The target is the FAD assembly factor SdhE from Gammaproteobacteria, possibly one domain of it: MSSFPEIRWQCRRGMRELDELLTRFLDTKYADSSSDVQDAFVELLKLSDPELVKLLLTPHRSQIEEINNIIDKIKN

The starting binder is a nanobody (VHH), numbered sequentially along its chain: QVQLQESGGGLVQAGGSLRLSCAVSGITHPIFIYYWYRQAPGKQRELVAIIKFADKTNYADSAKGRFTISRDNTKNTVYLQMDNLKPEDTAVYYCNAQDVWPGYWGQGTQVTVSS

The two are predicted to dock like this:
């Protein structure tokens, strides 16, 4: 069953590594997450692909705690 | 480059109101958090109000019930509505905008509340 189709569309970046991480979070954790975590994920998806690569695929950290928290949840 | 310009300060009598604006230009990434700070002469800068993504807000105790932070994303502008002003609200007010990286500061706008 396809849940959250608008958010799911935003997870499809055309890059295997990003698509797998984002879609896995959407499929396995998003629905059961707090509204704060859900809102952070949706806001994160507004970033460009290069910025998502920096946050998800390198050790770089944001200055924003809520962004680092969602990044950690996506990667784990 | 991202630039912030505050406006709307001035002289007002106690009990009056002012609306501060902070216009943001040069945005390359979404702004996740806006802050209003203030600094009175000889004092440390203190946080006044926060607006986060999903329009979640927080206020310093001194501002609760009197000040309202809001934003207009179509104008890339954040506002501080200040009601029932008191002489102790006299300060330079600064906006700060934060994307996923280090944030940006404005130059400040003076608010003076006479008794």
């Amino acid at each position: 069953m396809s849940s959250f189709p608008e958010i799911r569309w935003q997870c499809r970046r055309g890059m295997r590594e990003l698509d797998e991480l984002l879609t896995r979070f959407l499929d396995t954790k998003y629905a059961d997450s707090s509204s704060d975590v859900q809102d952070a994920f949706v806001e994160l998806l507004k970033l460009s692909d290069p910025e998502l690569v920096k946050l998800l695929l390198t050790p770089h950290r944001s200055q924003i705690e809520e962004i680092n928290n969602i990044i950690d949840k996506i990667k784990n | 480059q991202v630039q912030l310009q505050e406006s709307g300060g001035g002289l007002v009598q106690a009990g009056g109101s002012l609306r501060l604006s902070c216009a943001v230009s040069g945005i390359t990434h979404p702004i996740f958090i806006y802050y209003w700070y203030r600094q009175a002469p000889g004092k440390q800068r203190e946080l006044v109000a926060i607006i986060k993504f999903a329009d979640k807000t927080n206020y310093a105790d001194s501002a609760k019930g009197r000040f309202t932070i809001s934003r207009d994303n179509t104008k890339n502008t954040v506002y501080l509505q200040m009601d029932n002003l008191k002489p102790e609200d006299t300060a330079v007010y600064y906006c700060n905008a934060q994307d996923v990286w280090p944030g940006y500061w404005g130059q400040g706008t003076q608010v003076t509340v006479s008794s």

The site on SdhE is largely helical. It mixes acidic residues (Asp36, Asp39, Glu43, Glu51, Glu66) with hydrophobic ones (Ala40, Leu47, Leu55, Ile64, Ile67) and includes a loop carrying Ser62 and Gln63. All three of the nanobody's binding loops, CDR1 to CDR3, reach it. Every structure and binding effect described here is predicted by computation, and none has been measured.

## Round 1: positions 56 and 100

Q: What happens when the binder takes Lys56Asn and Val100Tyr together?

A: Predicted binding is reduced. Lys56 in CDR2 forms salt bridges with the target's Asp36 and Asp39, which neutral asparagine cannot do. Val100 in CDR3 touches target Leu47 and Ile67, where tyrosine may be too bulky. The variant cannot be placed reliably, and either mutation could be responsible.

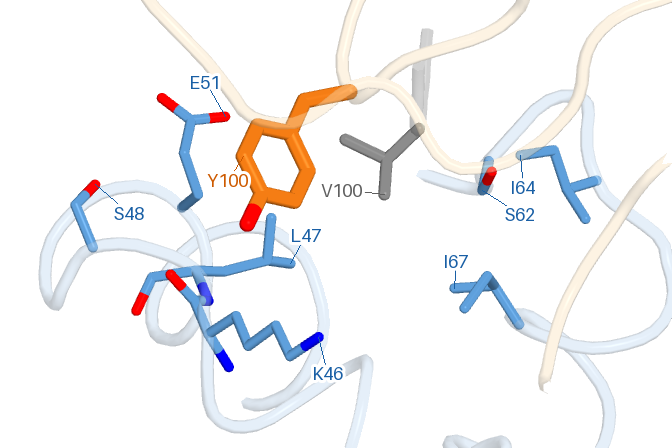
Val100Tyr is overlaid on the earlier pose near target Leu47, Ser62 and Ile67, with the old side chain gray, the new one orange and target residues blue. Here and below, any dashes link polar atoms that lie close in one sampled model; a bond that most other predictions lack is treated as absent in the text.

## Round 2: position 29

Q: What does His29Gly do in CDR1?

A: Predicted binding is improved. His29 rests against the target's Glu51, while glycine makes no lasting contact, and the binder's Val100 also loses touch with target Ile67. These losses do not explain the gain, though glycine may let the loop relax. This becomes the best design so far.

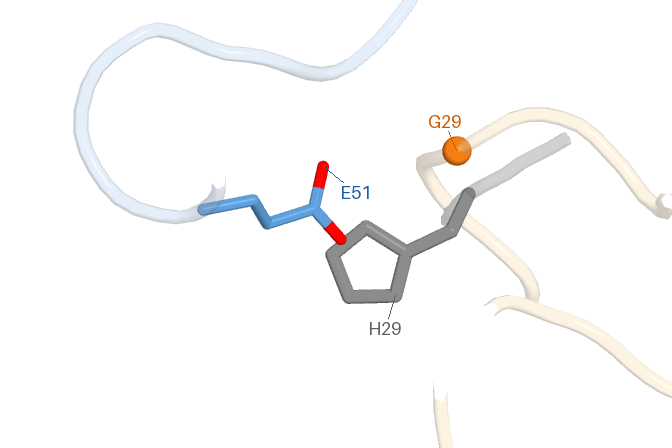
His29Gly is shown beside target Glu51.

## Round 3: position 53

Q: How does Phe53Arg fare in CDR2?

A: It is computed to be strongly unfavorable. The phenylalanine lies across the target's Asp39, Ala40, Glu43 and Glu66, and with arginine no dependable pose emerges. Despite the surrounding acids, a broad ring seems to serve better than a positive charge.

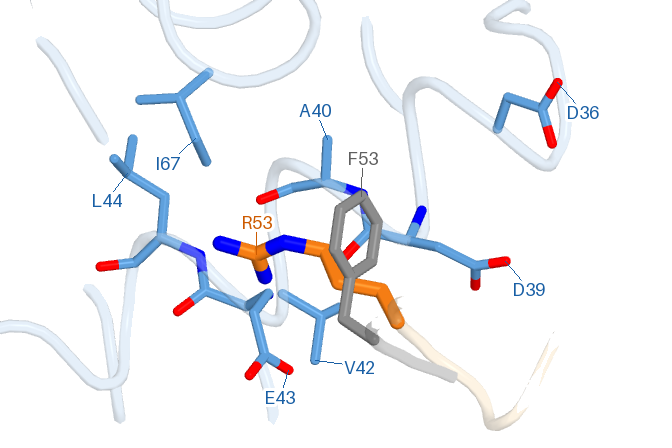
Phe53Arg is overlaid on the earlier pose near target Asp39, Ala40 and Glu43.

## Round 4: position 32

Q: What follows from Phe32Arg in CDR1?

A: Predicted binding is reduced. Phe32 sits among the target's Glu43, Leu47, Ile64 and Ile67. Arginine could in principle pair with the glutamate, but its charge probably suits the hydrophobic neighbors poorly. Its placement is uncertain.

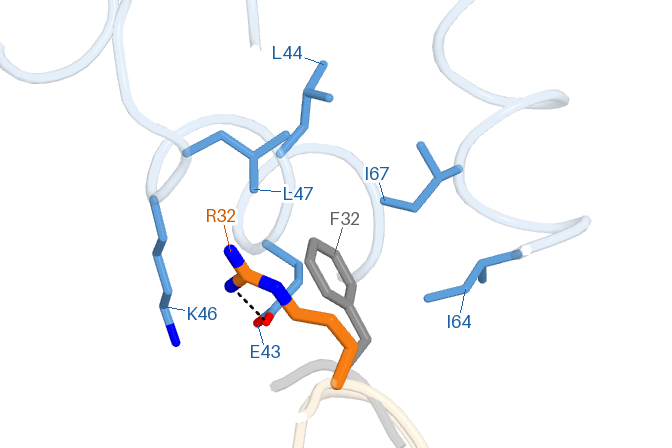
Phe32Arg is shown with target Glu43, Leu47, Ile64 and Ile67.

## Round 5: position 32

Q: And Phe32Ile?

A: Predicted binding is sharply reduced, and no reliable complex results. Isoleucine is hydrophobic too, but shorter and branched, so it may fail to span target Leu47, Ile64 and Ile67 as the flat ring does.

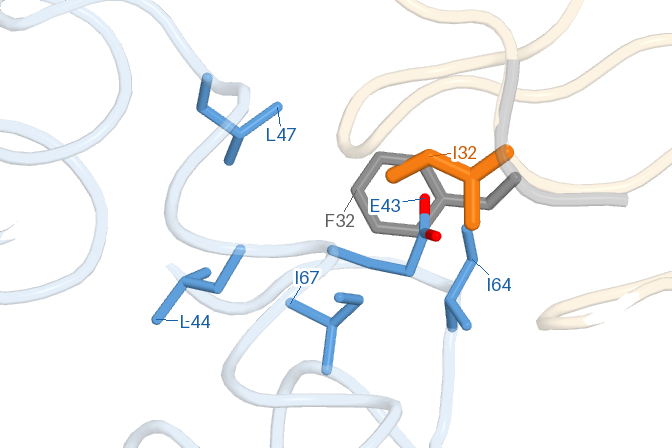
Phe32Ile is shown among target Leu47, Ile64 and Ile67.

## Round 6: position 56

Q: What is the effect of Lys56Tyr?

A: The mutation is computed to be very unfavorable. Tyrosine cannot reproduce the lysine's salt bridges to target Asp36 and Asp39, and the binding pose becomes uncertain. Together with round 1, this suggests that the positive charge matters.

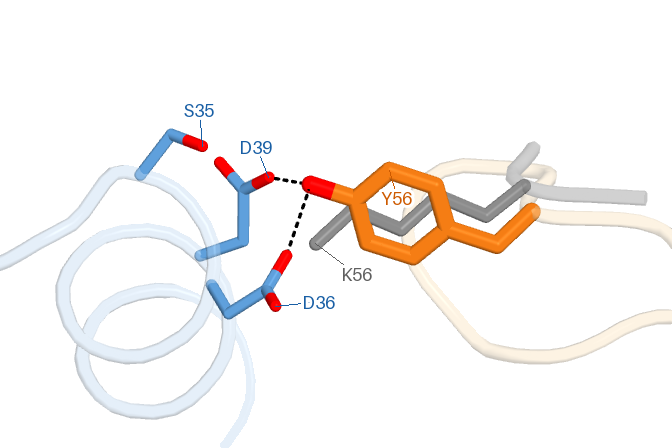
Lys56Tyr is shown near target Ser35, Asp36 and Asp39.

## Round 7: position 32

Q: How does the binder respond to Phe32Gly?

A: Predicted binding is greatly reduced. Glycine leaves no side chain to cover target Leu47, Ile64 and Ile67, and it may also loosen CDR1. The model finds no convincing fit.

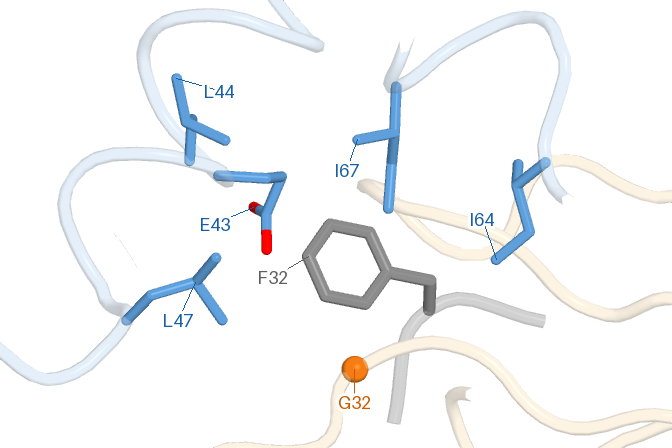
Phe32Gly is shown facing target Leu47, Ile64 and Ile67.

## Round 8: position 54

Q: What comes of Ala54Pro in CDR2?

A: This is computed to be strongly unfavorable. The binder's Ala54 touches target Asp39, and the proline variant has no trustworthy pose. Proline restricts the backbone, so it may distort the turn that positions the binder's Phe53 and Lys56.

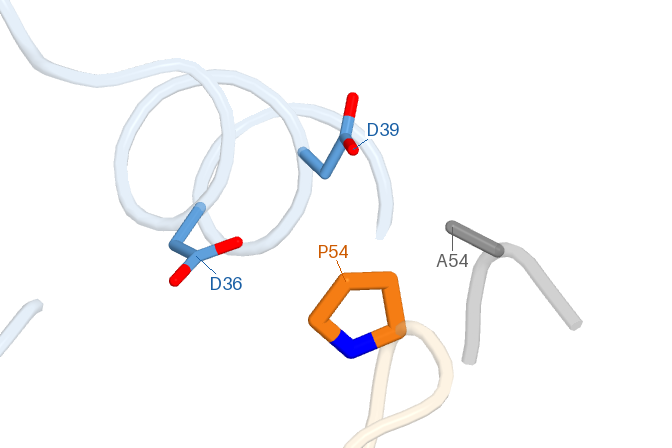
Ala54Pro is shown near target Asp36 and Asp39.

## Round 9: position 98

Q: What does Gln98Leu do in CDR3?

A: Predicted binding is reduced. Gln98 leans on the target's Ile64, which looks like a natural partner for leucine, yet the variant cannot be positioned with confidence. The original contact does not explain why.

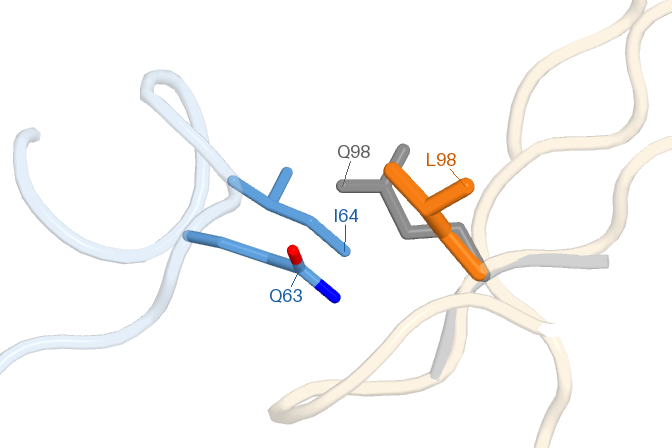
Gln98Leu is shown beside target Gln63 and Ile64.

## Round 10: position 30

Q: How does Pro30Gln play out in CDR1?

A: It is computed to be unfavorable. Proline contacts the target's Lys46 and Leu47, whereas glutamine touches and hydrogen-bonds to target Glu43. Binder Val100 regains target Ile67, but binder Lys56 fits less closely against target Asp39 and binder Trp101 loses target Ser62. The new hydrogen bond apparently does not make up for proline's fit or rigidity.

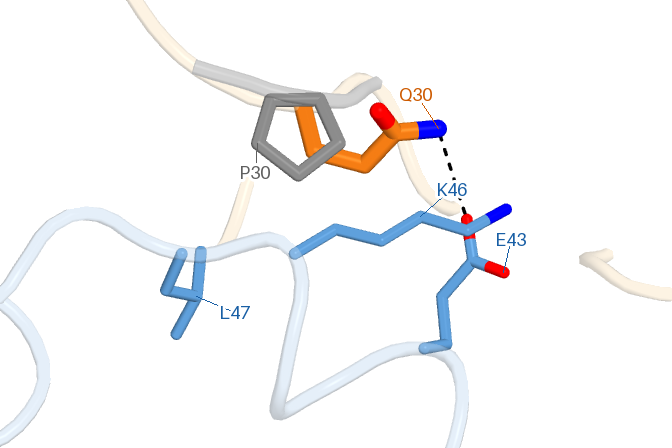
Pro30Gln is shown with target Glu43, Lys46 and Leu47.

## Round 11: position 32

Q: What about Phe32Pro?

A: Predicted binding is much reduced, with the pose left in doubt. Proline's small ring probably cannot reach across target Leu47, Ile64 and Ile67, and it may bend CDR1 as well.

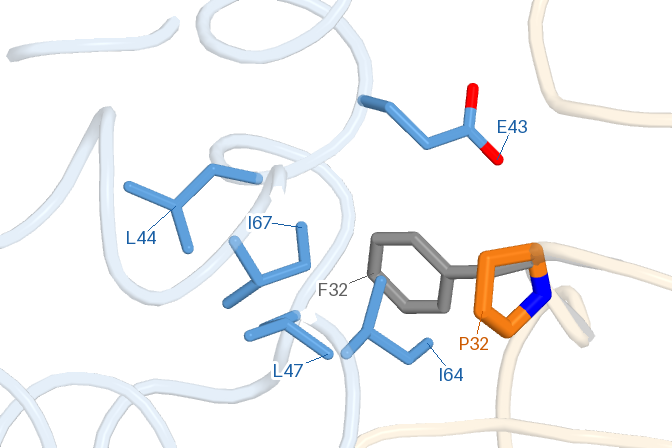
Phe32Pro is overlaid on the earlier pose near target Leu47, Ile64 and Ile67.

## Round 12: position 100

Q: What happens with Val100Asp?

A: The mutation is computed to be unfavorable. Valine now touches target Leu47 and Leu55, while its backbone hydrogen-bonds to target Ser62 and Gln63. The aspartate variant has no dependable pose. Burying a charge beside leucines is costly, and with the tyrosine of round 1 in mind, a compact hydrophobic residue seems to suit this spot.

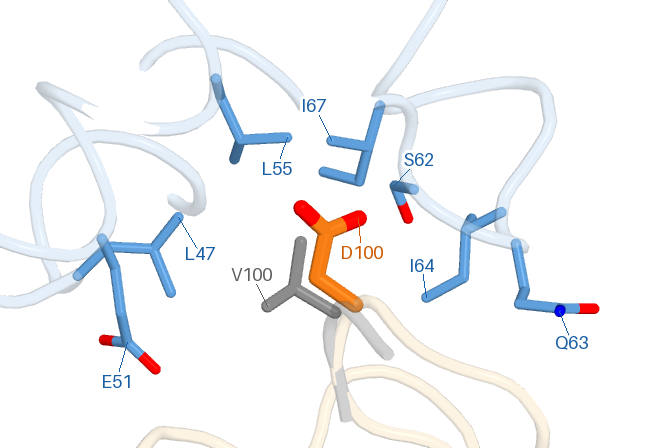
Val100Asp is overlaid on the earlier pose near target Leu47, Leu55, Ser62 and Gln63.

## Round 13: position 98

Q: How does Gln98Ile fare?

A: Predicted binding is reduced, and the binder's placement is again unclear. Neither isoleucine nor leucine matches glutamine beside target Ile64, so its polar amide or its shape may matter in a way the contacts do not reveal.

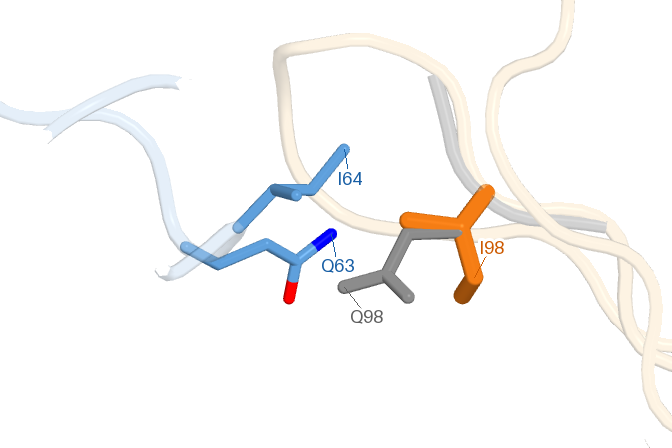
Gln98Ile is shown next to target Gln63 and Ile64.

## Round 14: positions 31 and 32

Q: What do Ile31Ser and Phe32Lys do together?

A: The pair is computed to be strongly unfavorable. Ile31 only grazes target Glu43, whereas Phe32 covers the hydrophobic patch at target Leu47, Ile64 and Ile67. No reliable pose remains. Losing the ring is the likelier cause, given earlier rounds, but the two effects cannot be separated.

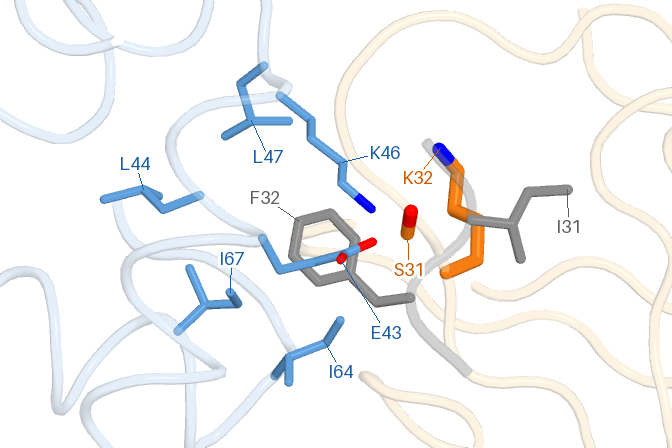
Ile31Ser and Phe32Lys are overlaid on the earlier pose near target Glu43, Leu47, Ile64 and Ile67.

## Round 15: positions 33 and 53

Q: What is the result of combining Ile33Phe and Phe53Trp?

A: Predicted binding is improved. Phe33 keeps isoleucine's contact with target Ile64 and adds Glu66. Trp53 keeps target Ala40, Glu43 and Glu66, and trades Asp39 for Ile67. Binder Ala54 and Lys56 no longer press against target Asp39, though the salt bridges survive.

The larger rings plausibly cover the surface more fully, but neither can be credited alone. Both join Gly29 in the best design so far.

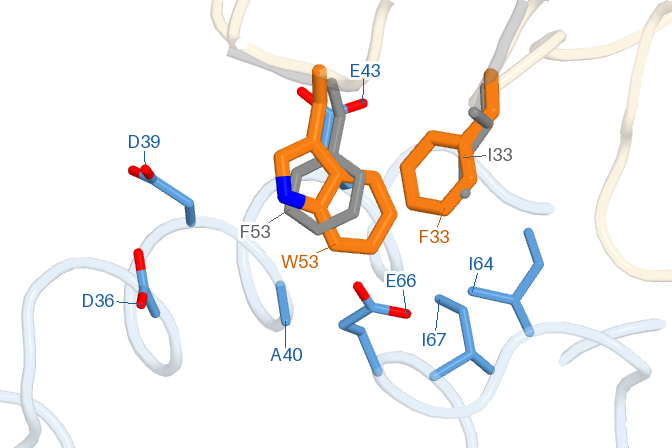
Ile33Phe and Phe53Trp are shown with target Ala40, Glu43, Ile64, Glu66 and Ile67.

## Round 16: position 102

Q: What does Pro102His do in CDR3?

A: Predicted binding is greatly improved. Proline rests on the target's Gln63, which histidine only brushes. The neighboring binder residue Trp101, however, gains contact with target Glu51 and a backbone hydrogen bond to target Gln63. The benefit may therefore come from a change in how the loop sits. His102 is carried forward.

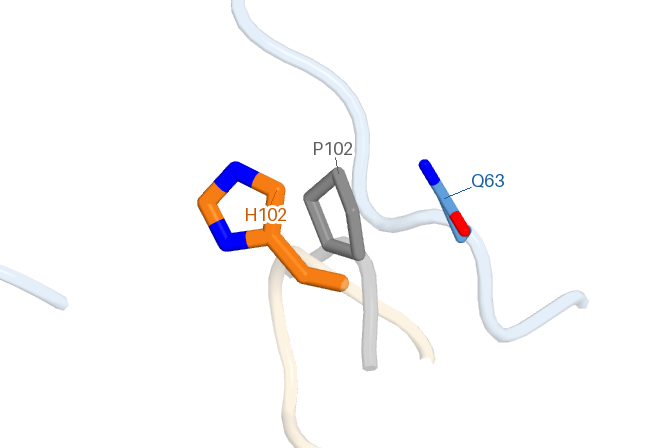
Pro102His is shown beside target Gln63.

## Round 17: positions 33 and 103

Q: How do Phe33Pro and Gly103Ala fare as a pair?

A: Predicted binding is sharply reduced. Pro33 keeps target Ile64 but loses Glu66, and Ala103, like the glycine, just skims target Gln63. Binder Trp101 loses its backbone hydrogen bond to that glutamine, while binder Lys56 gains a hydrogen bond to target Ser35. Either the lost ring or stiffer loops could be responsible.

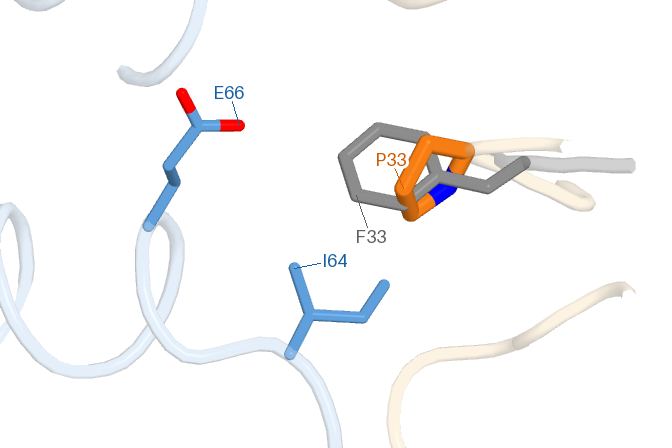
Phe33Pro is shown with target Ile64 and Glu66.

## Round 18: position 102

Q: What is the effect of His102Gly?

A: Predicted binding is essentially unchanged, and the best design so far keeps His102. Both residues make only slight contact with target Gln63. Binder Trp101 loses its backbone hydrogen bond to Gln63 at no clear cost. The gain in round 16 therefore probably owes more to removing proline than to histidine or that bond.

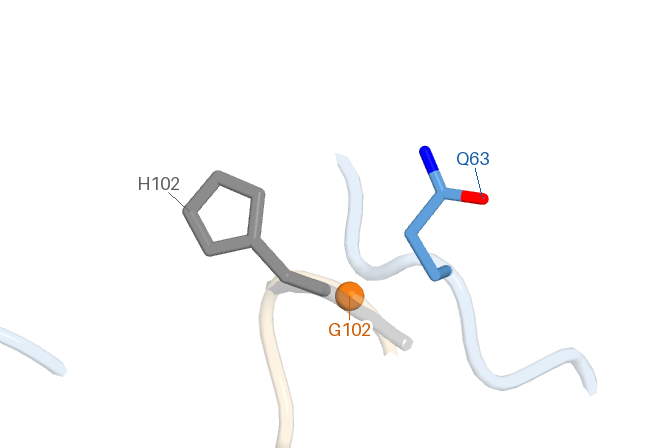
His102Gly is shown next to target Gln63.

## The best design

The best design overall carries His29Gly, Ile33Phe, Phe53Trp and Pro102His. Its predicted binding is greatly improved over the start, and its interface is modelled with confidence.

Its sequence is: QVQLQESGGGLVQAGGSLRLSCAVSGITGPIFFYYWYRQAPGKQRELVAIIKWADKTNYADSAKGRFTISRDNTKNTVYLQMDNLKPEDTAVYYCNAQDVWHGYWGQGTQVTVSS

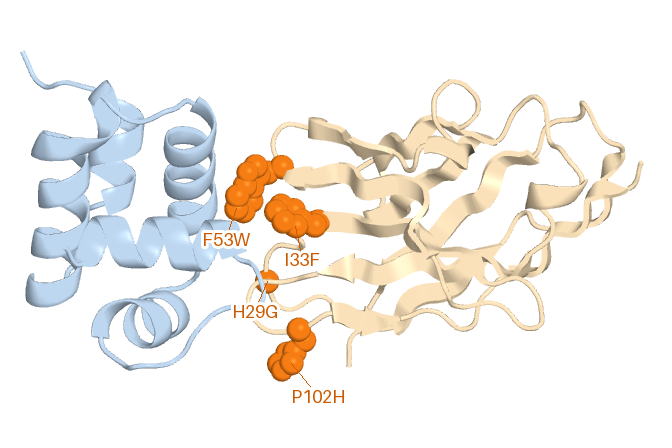
The final complex shows the target in pale blue and the binder in pale orange, with side chains that differ from the start as orange spheres.

## What SdhE wants from a binder

The predictions favor aromatic rings over the target's patch of Leu47, Ile64 and Ile67. Binder Phe32 is central, and every replacement tried there lowers predicted binding. Phe33 and Trp53, favorable as a pair, extend the coverage across target Ala40, Glu43 and Glu66. Pro30 lies against target Lys46 and Leu47.

Positive charge is favored where it forms salt bridges, as binder Lys56 does with target Asp36 and Asp39. Binder Lys52 pairs similarly with target Glu66, though it was never varied.

In CDR3, the models favor glutamine at 98, a compact hydrophobic Val100 whose backbone bonds to target Ser62 and Gln63, and histidine or glycine over proline at 102. Trp101, also never varied, spreads across target Glu51, Lys54, Leu55 and Ser62. In CDR1, glycine is preferred to histidine at 29.

The predictions argue against charges at binder positions 32, 53 and 100, smaller side chains at 32, leucine or isoleucine at 98, loss of the charge at 56, and proline at 32, 54 or 102.